Client: What surface of the target does this minibinder cover? The target is a winged helix-turn-helix domain-containing protein from Moraxella.

Its sequence is: MNNKQSNQITHADAVMAELAKGRHISYREMIIELGINHPKDIILKLRKAGQPIERYRVNHANGKHHYNFYLA

The starting binder is: SLRRVARNARETSEEVARLLAEGRPLDEVKEYIDEVFDTYEDQIDALAGSNSPRDTRRVRRQARRYRRIAERDYRRTRRAQQ

Consultant: The binder's first two helices cover a patch of helix, loop and strand where tyrosines and isoleucines lie among positively charged side chains. All structures and effects on binding here are inferred by computation, not observed in experiments.

Client: The first round swaps binder Thr12 to Ile and Thr39 to Leu. What happens?

Consultant: The pair is predicted to be strongly deleterious. Thr12, in the first helix, only grazes target Asn37, while Thr39, in the second, rests against target Arg28, Ile31 and Ile32. The variant cannot be placed reliably on the target, so contacts offer no explanation, and neither swap can be singled out. The start remains the working design.

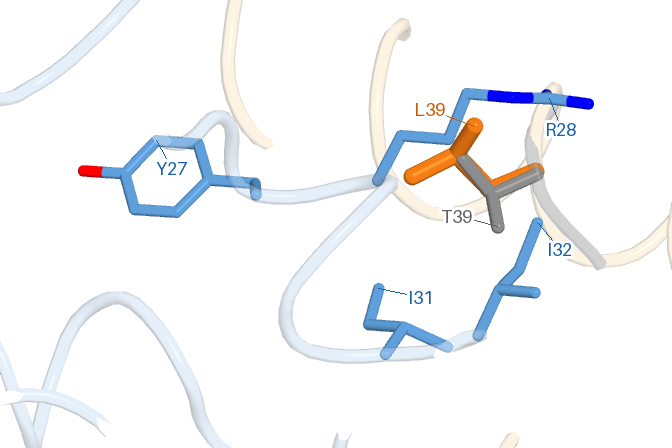
Binder Thr39 to Leu is overlaid on the starting pose near target Arg28, Ile31 and Ile32, with the old side chain gray, the new one orange and target residues blue. The close-ups each come from a single predicted structure, whose polar contacts are dashed; only those that persist from model to model count as bonds in the text.

Client: What about Glu28 to Lys, in the binder's second helix?

Consultant: That is expected to be a much weaker binder. Glu28 forms salt bridges with target Lys40 and Arg55, and the lysine variant has no dependable binding arrangement. Reversing the charge probably turns attraction into repulsion.

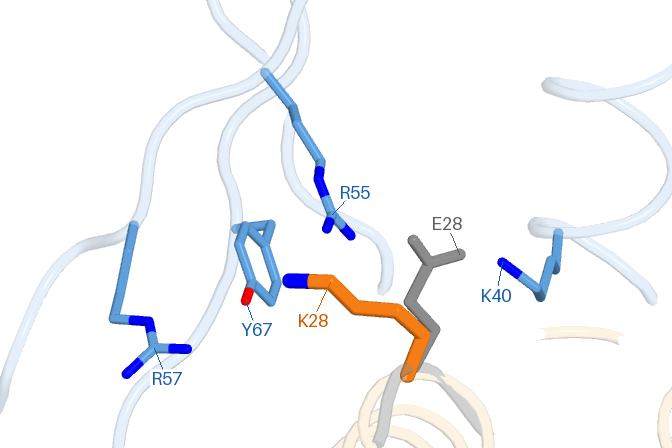
Binder Glu28 to Lys is overlaid on the starting pose near target Lys40 and Arg55.

Client: And binder Asn8 to His together with Glu35 to Asp?

Consultant: Together they are predicted to be highly deleterious. Asn8, in the first helix, brushes target Asn37, and Glu35, in the second, lies against target Tyr27 and His66. No trustworthy complex emerges for the variant, so this round leaves the cause open.

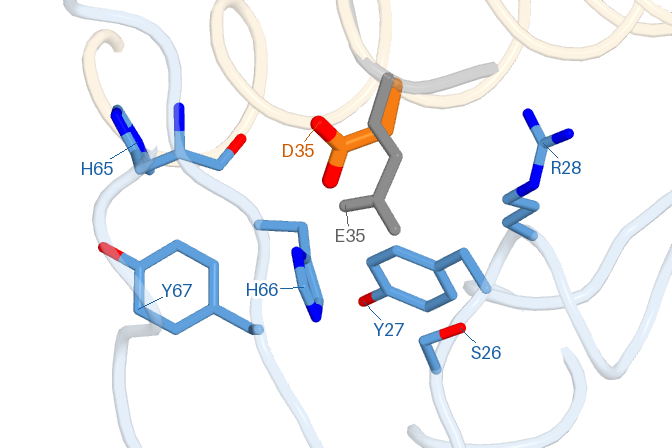
Binder Glu35 to Asp is overlaid on the starting pose near target Tyr27, His66 and Tyr67.

Client: How do binder Leu19 to Tyr and Thr39 to Leu fare?

Consultant: This variant is expected to be a much stronger binder, and it becomes the working design. Leu19, in the first helix, touches target Lys40. Tyrosine keeps that contact, reaches target Leu44 and Asp41, and hydrogen-bonds to Asp41, including its backbone. A ring bearing a hydroxyl plausibly suits this partly greasy, partly polar spot. Leu39 meets the same residues as threonine but offers the target's isoleucines more hydrocarbon.

Elsewhere, binder Asp27 and Glu28 gain salt bridges to target Arg55 and Arg47, respectively, and binder Glu35 gains a hydrogen bond to the backbone of target Tyr67. Binder Glu11 loses its bond to target Asn37, and binder Glu15 its bond and packing with target Asp41. The credit cannot be divided between the swaps.

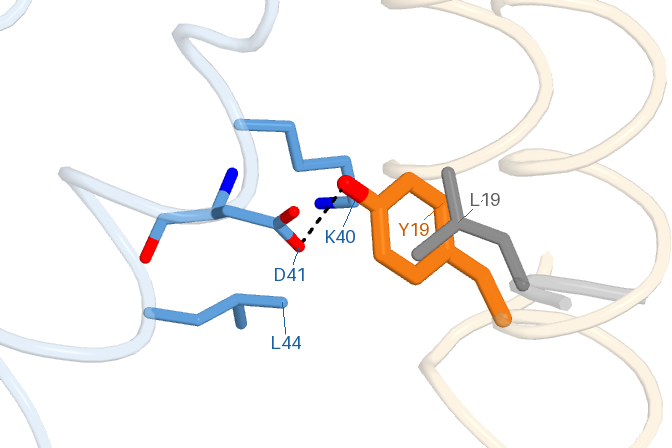
Binder Leu19 to Tyr is shown with target Lys40, Asp41 and Leu44.

Client: What does binder Arg24 to Glu do?

Consultant: It is predicted to be beneficial and is carried forward. Arg24, in the loop between the first two helices, leans on target Leu44. Glutamate does too, and adds packing and a salt bridge with target Lys40. An acid likely suits that lysine better than another positive charge does.

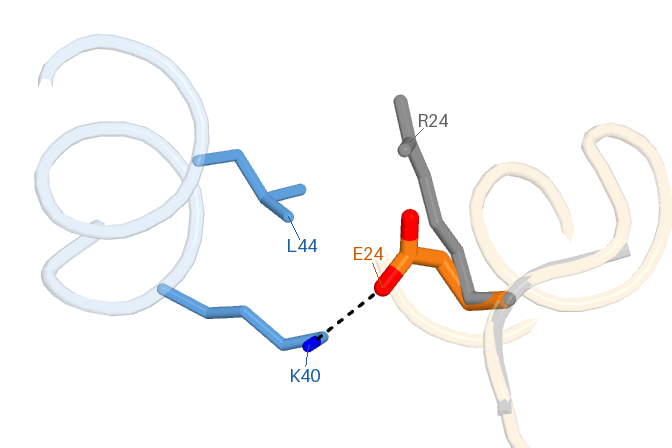
Binder Arg24 to Glu is shown with target Lys40 and Leu44.

Client: And binder Tyr19 to Lys with Glu24 to Leu?

Consultant: A much weaker binder is expected. The variant's placement is too uncertain to describe new contacts. It gives up both the tyrosine that bonds to target Asp41 and the acid that pairs with target Lys40, and either loss could matter.

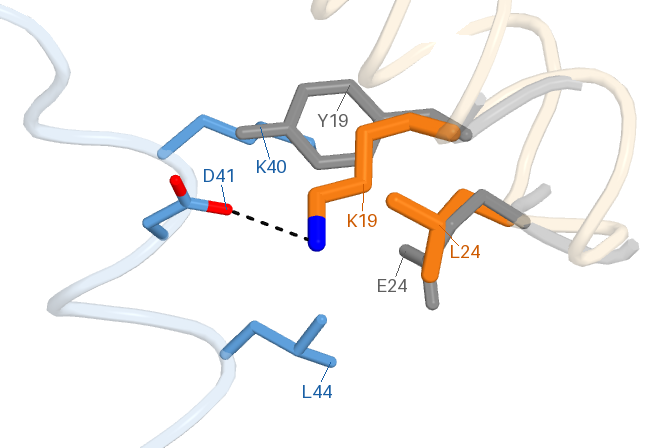
Binder Tyr19 to Lys and Glu24 to Leu appear with target Lys40, Asp41 and Leu44.

Client: What comes of binder Glu28 to Asn?

Consultant: The swap is predicted to be deleterious. In the working design, Glu28 forms salt bridges with target Lys40, Arg47 and Arg55, whereas the shorter, neutral asparagine only hydrogen-bonds to Arg55. Binder Asp27 also loses its bridge to that arginine. Taken with the lysine result, this suggests the site favors negative charge.

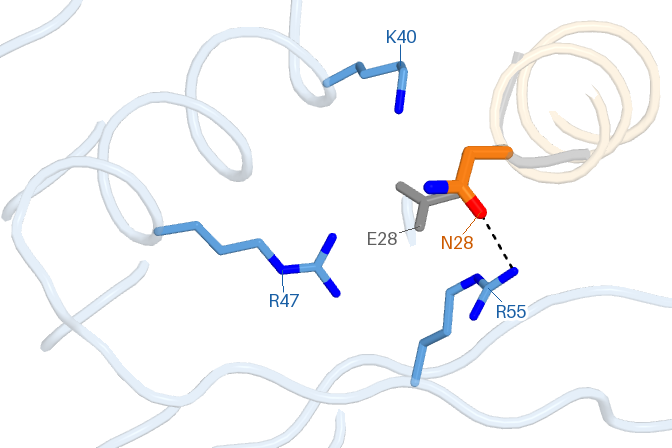
Binder Glu28 to Asn is shown with target Lys40, Arg47 and Arg55.

Client: How about binder Glu24 to Met?

Consultant: It is expected to be a far weaker binder. Methionine still lies against target Lys40 and Leu44 but cannot form the salt bridge. Charge seems to matter here, though it may not explain the whole drop, since the original arginine lacks that bridge too.

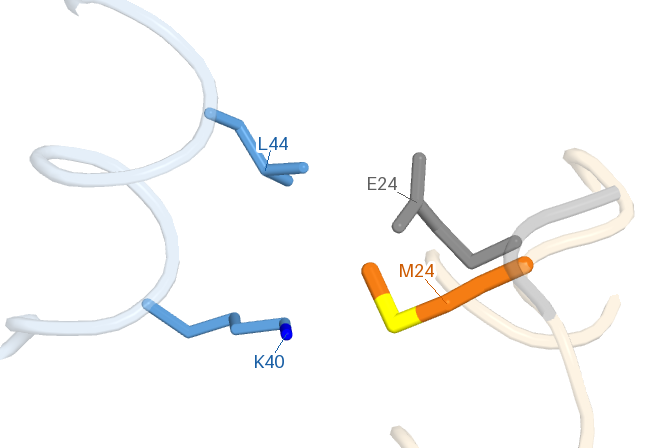
Binder Glu24 to Met appears beside target Lys40 and Leu44.

Client: What happens in the round with binder Asn8 to His alone?

Consultant: It is predicted to be neutral, and Asn8 stays. Histidine makes fuller contact with target Asn37, but hydrogen bonds from binder Glu11 to target His38 and from binder Glu31 to target Tyr67 disappear. The gain and losses may cancel.

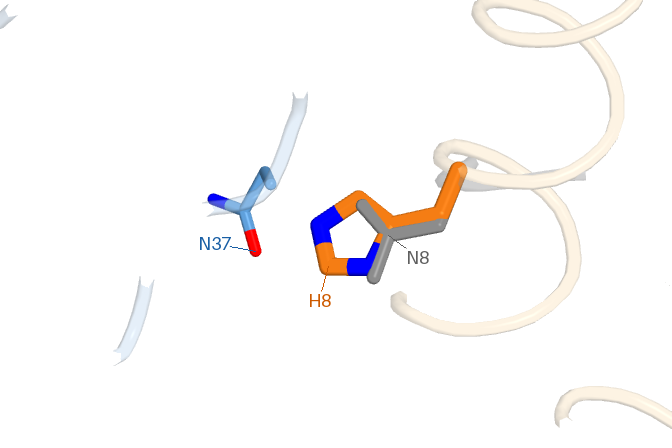
Binder Asn8 to His appears beside target Asn37.

Client: And binder Glu35 to Arg?

Consultant: The prediction is strongly deleterious. Glu35 nestles against target Tyr27 and His66 and bonds to the backbone of Tyr67. Arginine trades all that for a bond to the backbone of target His65, and binder Glu31 loses its salt bridge to target Arg55. A long positive side chain probably fits poorly here, despite some new packing nearby.

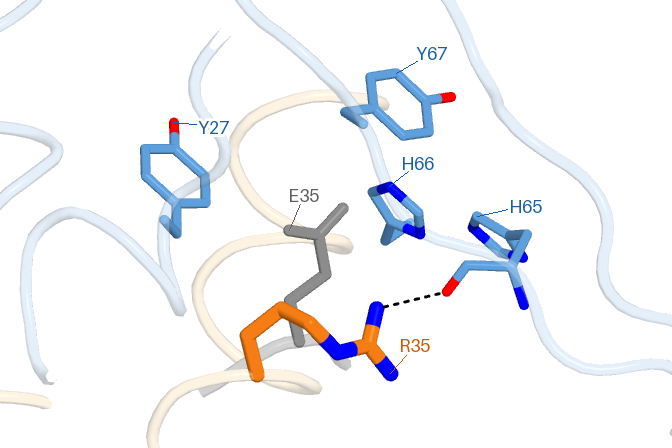
Binder Glu35 to Arg is shown with target Tyr27, His65, His66 and Tyr67.

Client: What about binder Glu35 to Thr?

Consultant: This is also expected to be a much weaker binder. Threonine touches target Arg28 instead of glutamate's partners, and binder Glu31 again loses its salt bridge. Neutral and branched near the backbone, threonine seems unable to replace an acid's hold on the target strand.

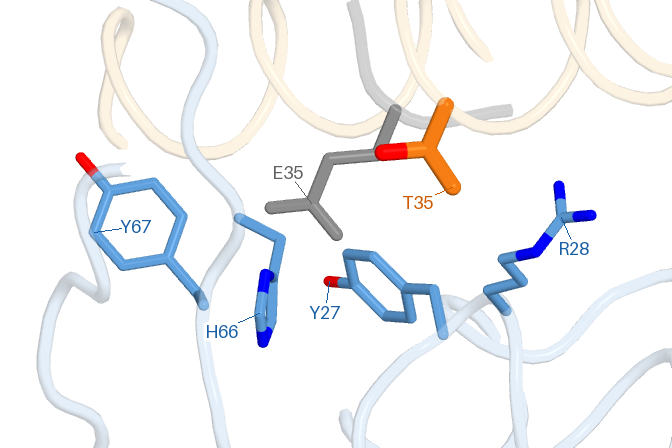
Binder Glu35 to Thr is shown with target Tyr27, Arg28, His66 and Tyr67.

Client: How does binder Leu39 to Ile compare?

Consultant: The swap is predicted to be neutral, so the working design keeps leucine. Isoleucine retains contact with target Arg28 but not with Ile31 or Ile32. The contacts do not explain why that costs so little, though similar size and greasiness may suffice.

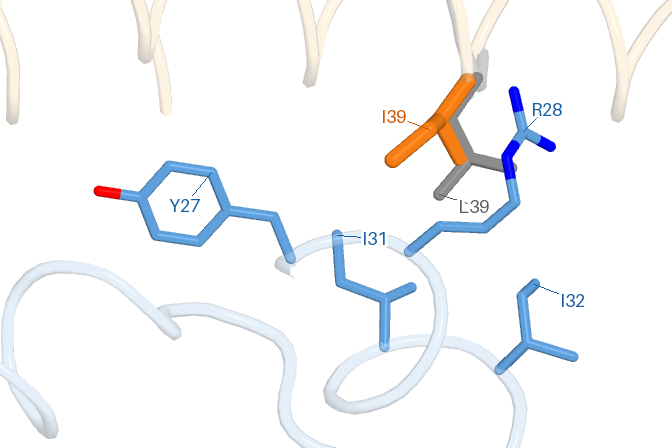
Binder Leu39 to Ile appears with target Arg28, Ile31 and Ile32.

Client: What does binder Glu35 to Tyr give?

Consultant: A far weaker binder is expected. The ring touches target His66 but loses Tyr27 and the bond to the Tyr67 backbone. Binder Leu39 and Asp42 also lose their packing and salt bridge, respectively, with target Arg28, suggesting that the bulk disturbs how the helix sits.

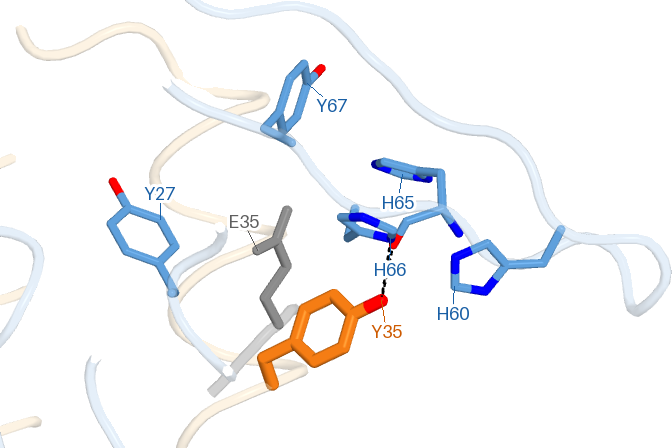
Binder Glu35 to Tyr appears with target Tyr27, His66 and Tyr67.

Client: And binder Glu35 to Pro with Leu39 to Asp?

Consultant: The combination is predicted to be highly deleterious. Proline only skims target Tyr27 and His65, makes no bond to the strand, and tends to disrupt helices. Asp39 forms a salt bridge with target Arg28 but gives up leucine's packing against the isoleucines. Either swap could be responsible.

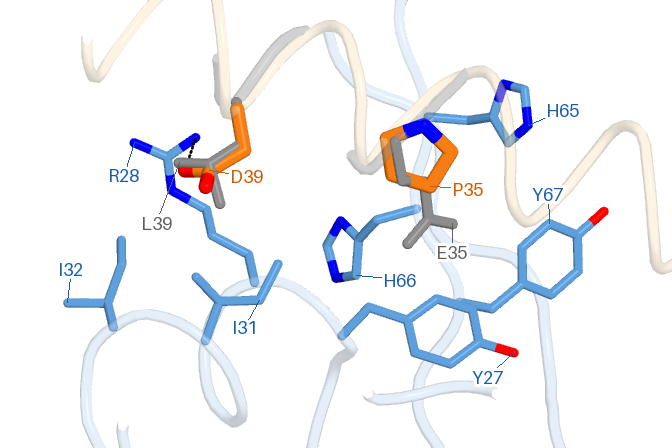
Binder Glu35 to Pro and Leu39 to Asp appear with target Tyr27, Arg28, Ile31, Ile32 and His65.

Client: What about binder Glu35 to Asp alone?

Consultant: It is expected to be a stronger binder and becomes the working design. Aspartate keeps glutamate's contacts with target Tyr27, His66 and the Tyr67 backbone. Binder Val36 now reaches target Tyr27, although binder Glu31 loses its hydrogen bond to target Tyr67. The shorter acid may let the helix settle closer.

This same swap belongs to the deleterious pair with Asn8 to His on the starting design. Neither is predicted to harm the later design alone, so the effect apparently depends on the pairing or on the surrounding sequence.

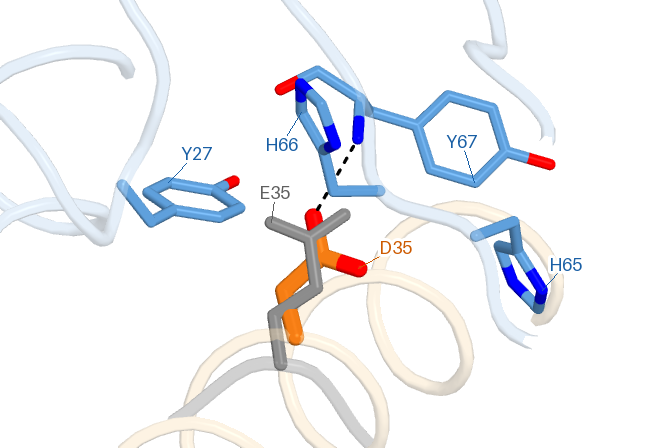
Binder Glu35 to Asp is shown with target Tyr27, His66 and Tyr67.

Client: How does Glu31 to Tyr, in the binder's second helix, fare?

Consultant: It is predicted to be strongly deleterious. Tyrosine lies against target Arg55 and Tyr67 as glutamate does, but the salt bridge to Arg55 is gone, and binder Glu11 loses its bond to target His38. Packing apparently cannot replace the charge pairing.

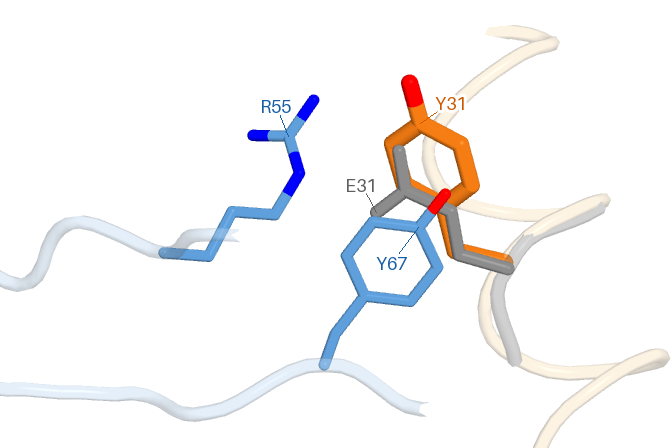
Binder Glu31 to Tyr is shown with target Arg55 and Tyr67.

Client: Which design is best overall?

Consultant: The one carrying Leu19 to Tyr, Arg24 to Glu, Glu35 to Asp and Thr39 to Leu. It is expected to be a much stronger binder than the start, and its interface is modelled with confidence.

Its sequence is: SLRRVARNARETSEEVARYLAEGEPLDEVKEYIDDVFDLYEDQIDALAGSNSPRDTRRVRRQARRYRRIAERDYRRTRRAQQ

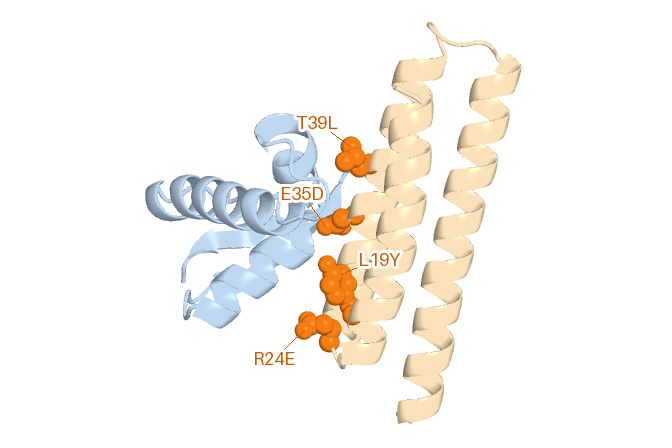
The whole final complex shows the target in pale blue and the binder in pale orange, with side chains that differ from the start as orange spheres.

Client: So what does this target want from a binder?

Consultant: The predictions favor acids at binder positions 24, 28 and 31, facing the target's Lys40, Arg47 and Arg55. At binder position 35 they favor an acid that bonds to the backbone of target Tyr67, preferably aspartate in this setting. Binder Tyr19, beside target Asp41 and Leu44, and Leu39, beside the target's isoleucines, are favored as a pair, with isoleucine about as good at 39. Binder Tyr32 and Val36 add modelled packing, and Arg18, Asp27 and Asp42 add salt bridges, though no round varies them.

The predictions argue against removing or reversing the charge at 28, replacing the acid at 24 or 31 with packing alone, and putting a positive, aromatic or small branched neutral side chain at 35.